User: A tyrosine flanked by acidic residues marks this site on a bacterial transporter. How does the minibinder meet it?

Target: MSGQQVNNPLHGIKLATMLEQLFREYGWEELGDTLNINAFKNNPTYKSSLKFLRTTPWAREKVENFYLKNMID

Starting binder: MSAAELLLEIAREYAEKYGVPEAVRAAEELVKRGISGGEERYALYTAILRLIEAKNPGLSEGEKEEVKERLREQFFEVVKQLRRERRAAAQ

Structure prediction before any mutation:
């Protein structure tokens, strides 16, 4: 299984929690535009967006990087 | 500096630089309603960009992209300050 990250600074933070906090602060349109994720612009729900991120590594990486830069103080 | 003060300072910077005093008025209106809502902040961000492009048709595509990216980063700093204020208020 590839994709192991030894020193992931987001270790222990669930993707679901990251997405919930990002949605509360920015909304889907801004997130979709900023991260270039069309799934966030096409009738998004929290559940559908979370499923998309779980199955789409490039999008998950964008969300995680954005969360680290802007939501970790 | 409060998040509201930071937002107004950003609007004044771009209003002066690009000749769009309407940006300050729009930011002041949002501050009166409250700046915690992400959709309203994003609408302001978009409105400022539209004002700048309309008033400054001579900007190249590269210059427009640079303005867009810089303004976006400054709005992210507003969000960071809002989060700090919320944490401080919860103490």
């Amino acid at each position: 299984m590839s994709g192991q990250q030894v020193n992931n600074p987001l270790h222990g933070i669930k993707l679901a929690t990251m997405l919930e906090q990002l949605f509360r602060e920015y909304g889907w349109e801004e997130l979709g535009d900023t991260l270039n994720i069309n799934a966030f612009k096409n009738n998004p729900t929290y559940k559908s967006s979370l499923k998309f991120l779980r199955t789409t590594p490039w999008a998950r990486e964008k969300v995680e990087n954005f969360y680290l830069k802007n939501m970790i103080d | 500096m409060s998040a509201a003060e930071l937002l107004l300072e950003i609007a004044r910077e771009y209003a002066e630089k690009y000749g769009v005093p309407e940006a300050v008025r729009a930011a002041e209106e949002l501050v009166k309603r409250g700046i915690s809502g992400g959709e309203e902040r994003y609408a302001l961000y978009t409105a400022i960009l539209r004002l700048i492009e309309a008033k400054n048709p001579g900007l190249s595509e590269g210059e427009k992209e640079e303005v867009k990216e810089r303004l976006r980063e400054q709005f992210f700093e507003v969000v960071k300050q809002l989060r700090r204020e919320r944490r401080a208020a919860a103490q």

Model: That tyrosine, target Y26, lies against F76 and V79 of binder helix 4, while helix 3 faces target E25, E29, E30 and D33. All structures and outcomes here are predictions, with no measurements behind them.

User: Each step mutates the best binder so far, the reference. Should G38S/Q74L be avoided?

Model: No, it boosts predicted binding, and both mutations are kept. In helix 3, G38 only grazes target E25, Y26 and E30, whereas S38 rests against Y26. Position 74 in helix 4 has no lasting contact either way, and binder E73 loses its salt bridge to target K69. The added packing may help, but neither mutation is tested alone.

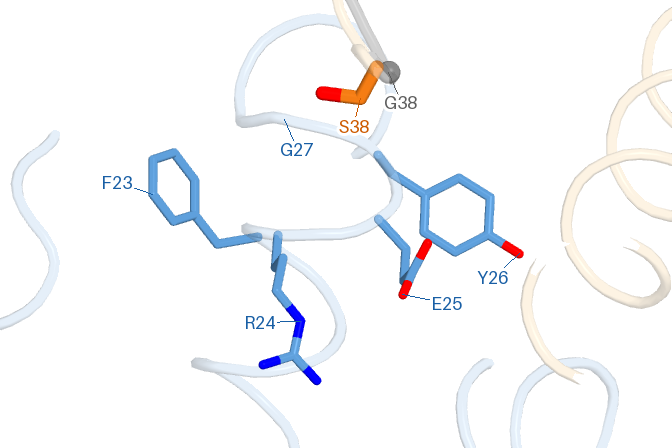
G38S near target E25, Y26 and G27, with the old side chain gray, the new orange and target residues blue. The close-ups each come from a single predicted structure, whose polar contacts are dashed; the text goes by what most predictions agree on, which may be fewer bonds.

User: If the binder carried F76E/R87I, would binding get stronger?

Model: No, it is predicted to weaken sharply. In helix 4, F76 packs against target Y26, T34 and F66, and R87 pairs with target D73. The variant has no reliable pose. Charging an aromatic contact and removing a salt bridge could both hurt.

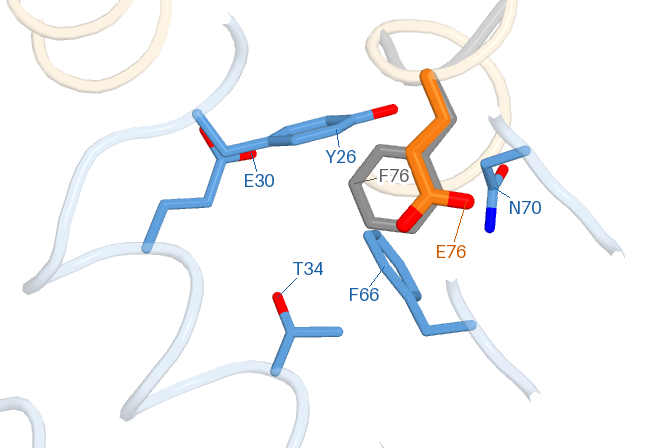
F76E laid onto the reference pose, near target Y26, T34 and F66.

User: Could R86K weaken the interaction?

Model: Yes, the prediction is weaker. Both side chains form a salt bridge from helix 4 to target E25, so the contacts leave the loss unexplained.

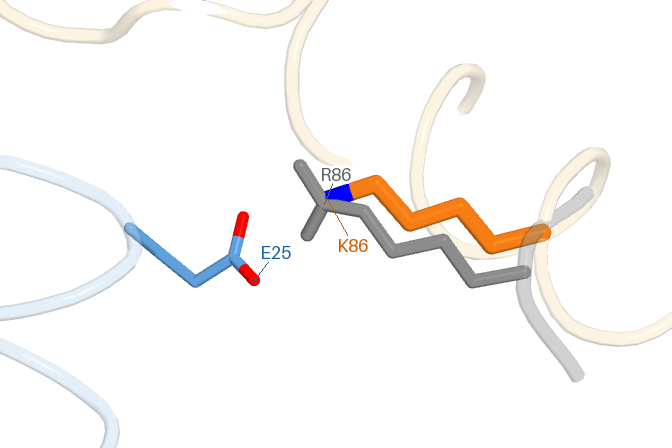
R86K beside target E25.

User: Where does R41L/Y42F stand relative to the reference?

Model: Far behind, as modelled. In helix 3, R41 hydrogen-bonds to the backbone of target E25, while Y42 lies against target E29 and E30 and hydrogen-bonds to D33. Neither new side chain can make such bonds, which may explain the variant's uncertain placement.

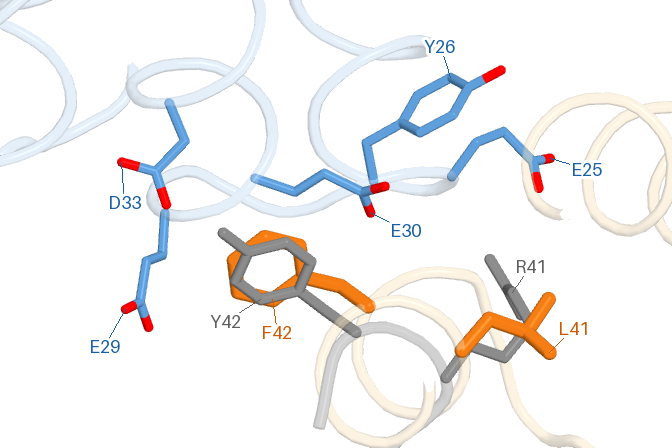
R41L/Y42F laid onto the reference pose, near target E25, E29, E30 and D33.

User: Assess whether A47S is likely to gain or lose affinity.

Model: Likely neither; predicted affinity holds. Neither residue steadily touches the target from this helix 3 position, and the reference keeps alanine.

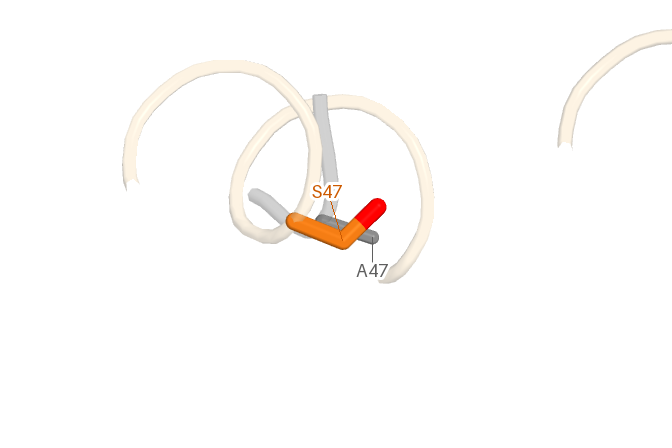
A47S, with no target residue close enough to draw.

User: Is Y42D a stronger binder than the reference?

Model: No, it is computed to be far weaker, with no dependable pose. Aspartate removes the ring lying against target E29 and E30, and its charge probably repels those residues and target D33.

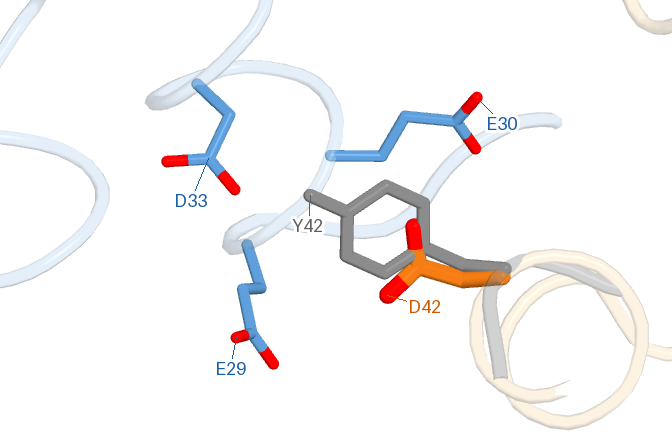
Y42D laid onto the reference pose, near target E29, E30 and D33.

User: Should R72I be avoided?

Model: Yes, predicted binding drops steeply. R72 in helix 4 leans on target T34, and the variant cannot be placed with confidence. Branched, uncharged isoleucine may lack the reach and charge that suit this acidic neighborhood.

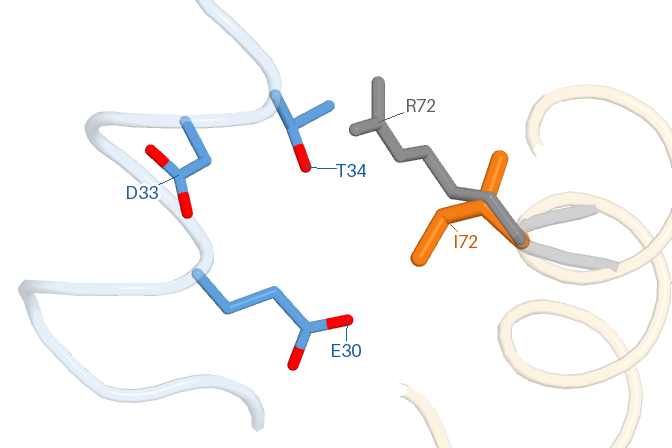
R72I laid onto the reference pose, near target E30, D33 and T34.

User: With V79M, would binding get stronger?

Model: No, it is expected to weaken greatly. Compact V79 sits against target Y26. Methionine is also hydrophobic but may be too long for the space, though its pose is too uncertain to tell.

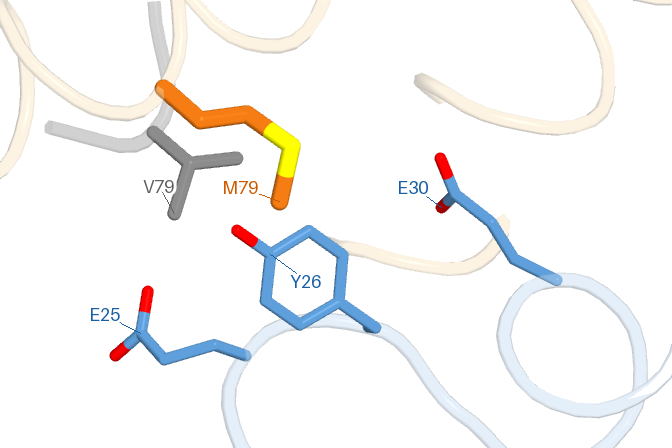
V79M near target E25, Y26 and E30.

User: Could R41N weaken the interaction?

Model: Yes, a large loss is predicted, and no clear pose emerges. Asparagine can donate hydrogen bonds, but is probably too short to reach the backbone of target E25 as arginine does.

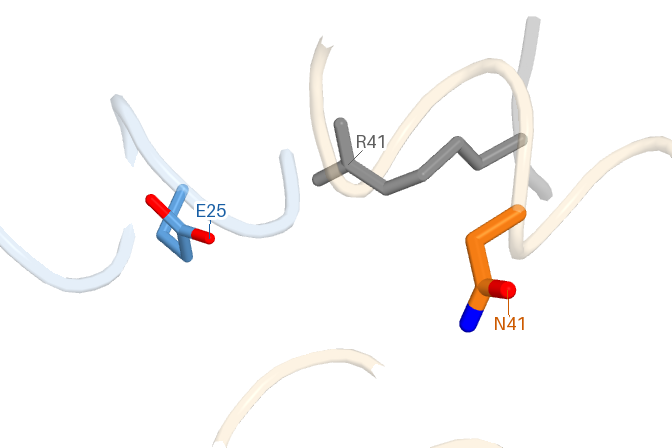
R41N beside target E25.

User: Where does R41K stand against the reference?

Model: Far behind in the predictions. Lysine loses the bond to target E25's backbone and finds no steady partner. New contacts elsewhere fail to compensate: binder S38 touches target E25, and binder R72 and F76 engage target E30. Charge alone seems insufficient, suggesting that arginine's guanidinium group matters.

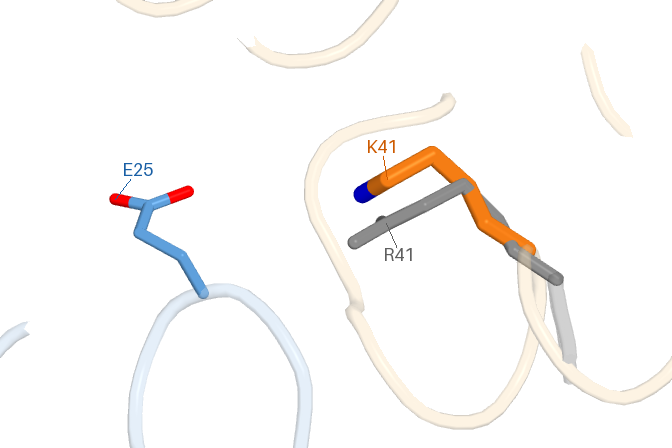
R41K beside target E25.

User: Is R72N likely to gain or lose affinity?

Model: It is predicted to lose a great deal, and its placement is unreliable. A short polar residue now fails as isoleucine does, suggesting that the spot against target T34 favors arginine's length, charge or both.

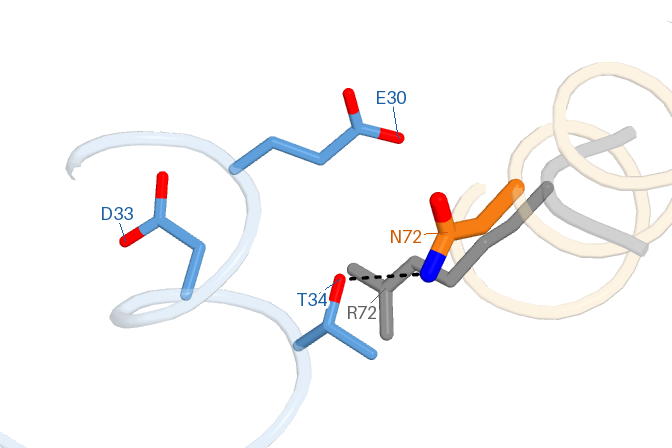
R72N near target E30, D33 and T34.

User: Does F76R bind more strongly than the reference?

Model: No, far more weakly, as modelled. Arginine still touches target Y26 and F66 and adds a hydrogen bond to N70, but loses the packing against target T34. This largely aromatic patch probably prefers a nonpolar ring to a charged group.

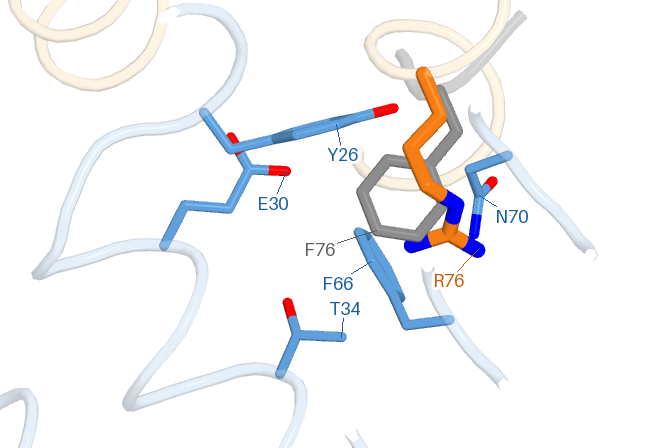
F76R among target Y26, T34, F66 and N70.

User: Should R83Y be avoided?

Model: Yes, computed binding falls heavily, leaving no trustworthy pose. R83 in helix 4 lies along target E25 and M71 and hydrogen-bonds to the latter's backbone. A rigid ring probably cannot reproduce that combination.

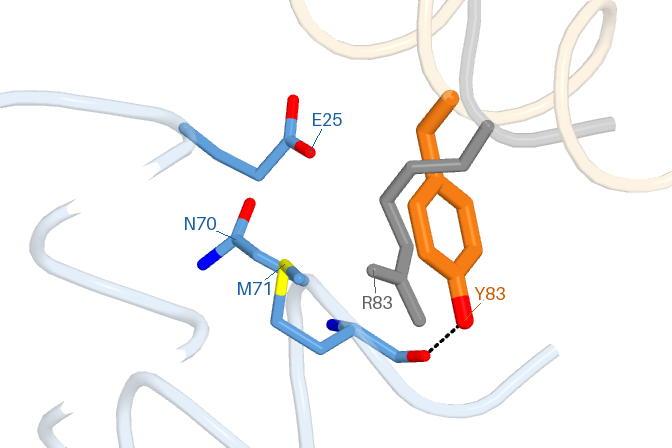
R83Y near target E25, N70 and M71.

User: If the binder carried Y42W/R83E, would binding get stronger?

Model: No, it is predicted to become much weaker, with the pose unresolved. Tryptophan may fit poorly where Y42 meets target E29, E30 and D33. Glutamate cannot donate R83's hydrogen bond to target M71 and may repel target E25. This step cannot separate the two effects.

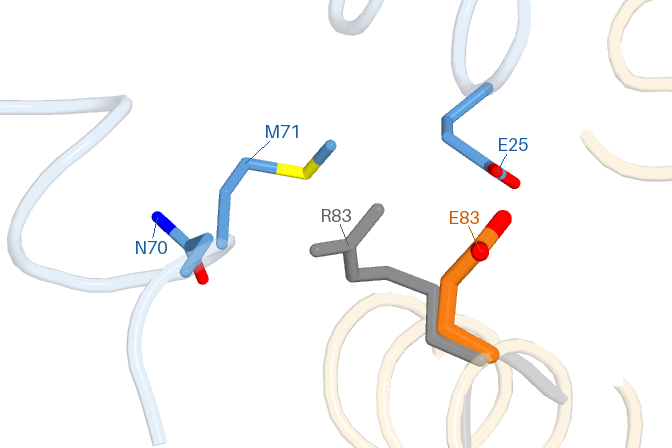
R83E laid onto the reference pose, near target E25, N70 and M71.

User: Could A54E weaken the interaction?

Model: Unlikely; it is predicted to strengthen it, and E54 joins the reference. This helix 3 position has no stable target contact before or after, so the contacts do not explain the gain.

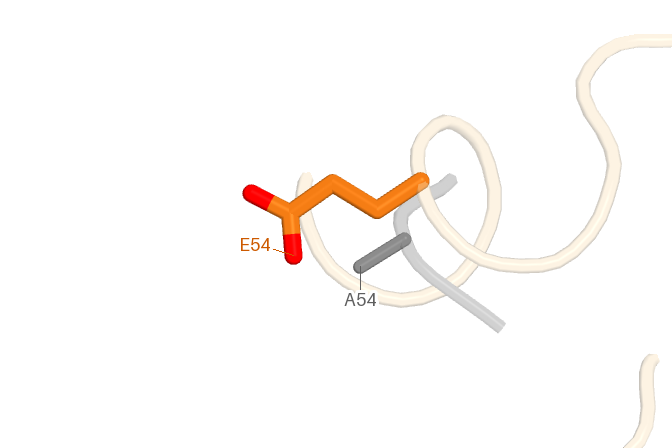
A54E, with no target residue close enough to draw.

User: Where does Y45K stand relative to that reference?

Model: Ahead in predicted binding, so it is carried forward. Y45 in helix 3 has no steady partner, whereas lysine forms a salt bridge with target E30. Binder K68 also pairs with target D33, which binder Y42 releases, and binder F76 gains packing against target E30. Better charge matching plausibly accounts for the improvement.

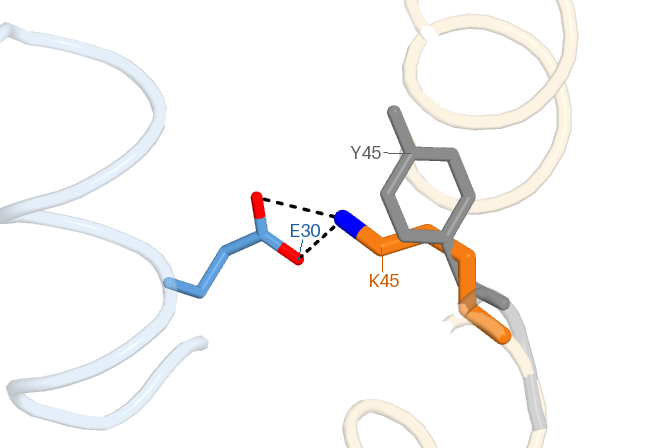
Y45K beside target E30.

User: Assess whether Y42G/K45Y is likely to gain or lose affinity.

Model: A large loss is expected, and the variant has no convincing pose. Restoring Y45 gives up the salt bridge to target E30, while glycine removes the ring against target E29 and E30 and may loosen the helix. Both probably contribute.

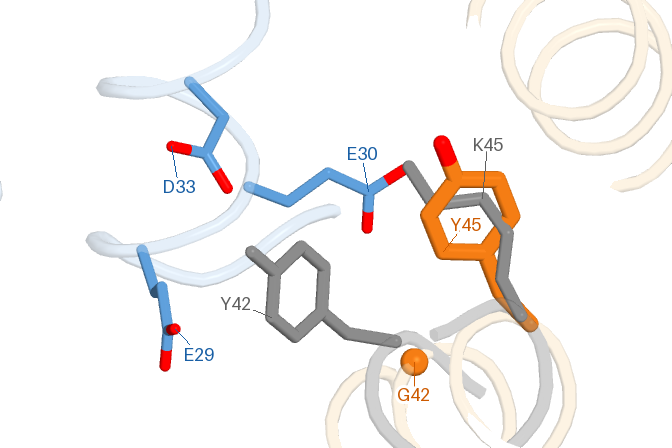
Y42G/K45Y near target E29, E30 and D33.

User: Is V79E a stronger binder than the reference?

Model: No, it is modelled as much weaker. Glutamate keeps valine's contact with target Y26 but presses close to target E25, where like charges presumably repel. Binder R83 also loses its packing against that E25, and its backbone hydrogen bond shifts from target M71 to N70.

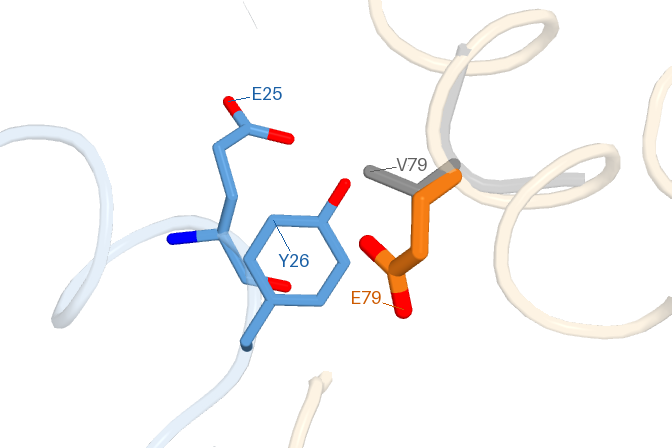
V79E beside target E25 and Y26.

User: Should G37S be avoided?

Model: Not necessarily; it is predicted to be neutral. This loop position makes no persistent target contact with either residue, and the reference keeps glycine.

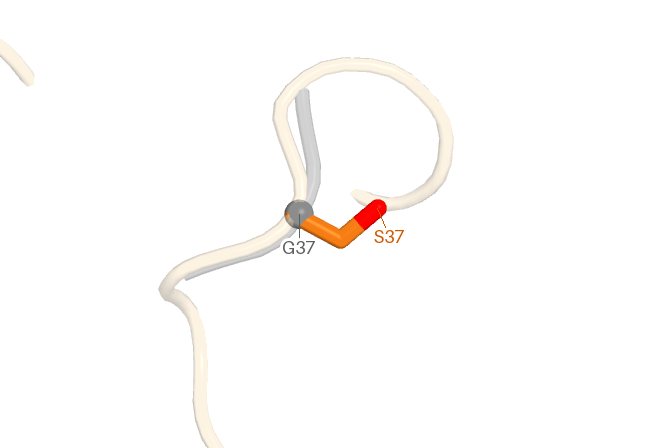
G37S, with no target residue close enough to draw.

User: Which design is best overall?

Model: The one carrying G38S/Y45K/A54E/Q74L. Its predicted binding is far better than the starting binder's, and its interface is modelled with confidence.

Final binder: MSAAELLLEIAREYAEKYGVPEAVRAAEELVKRGISGSEERYALKTAILRLIEEKNPGLSEGEKEEVKERLRELFFEVVKQLRRERRAAAQ

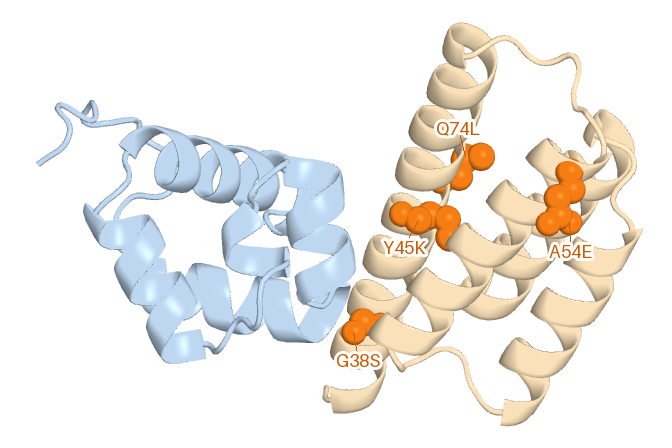
The final complex, with the target pale blue, the binder pale orange and side chains that differ from the start as orange spheres.

User: What does this target want from a binder?

Model: The predictions favor a nonpolar center surrounded by long, positive side chains. At the center, binder F76 supplies an aromatic ring for target Y26, E30, T34 and F66, and V79 a compact hydrophobic group for target Y26. Binder Y42 lays another ring against target E29 and E30.

Around them, arginine is favored at binder positions 41 and 83, for hydrogen bonds to the backbones of target E25 and M71, at 72 against target T34, and at 86 for a salt bridge to target E25. Binder K45, K68 and R87 pair with target E30, D33 and D73 respectively, though only position 45 is tested alone.

The predictions argue against acidic residues facing the target's own, charge at binder position 76, methionine at 79, and shorter side chains at 41 or 72. Even lysine falls short of arginine at 41 and 86. Away from the interface an acidic residue can be favorable, as binder E54 suggests.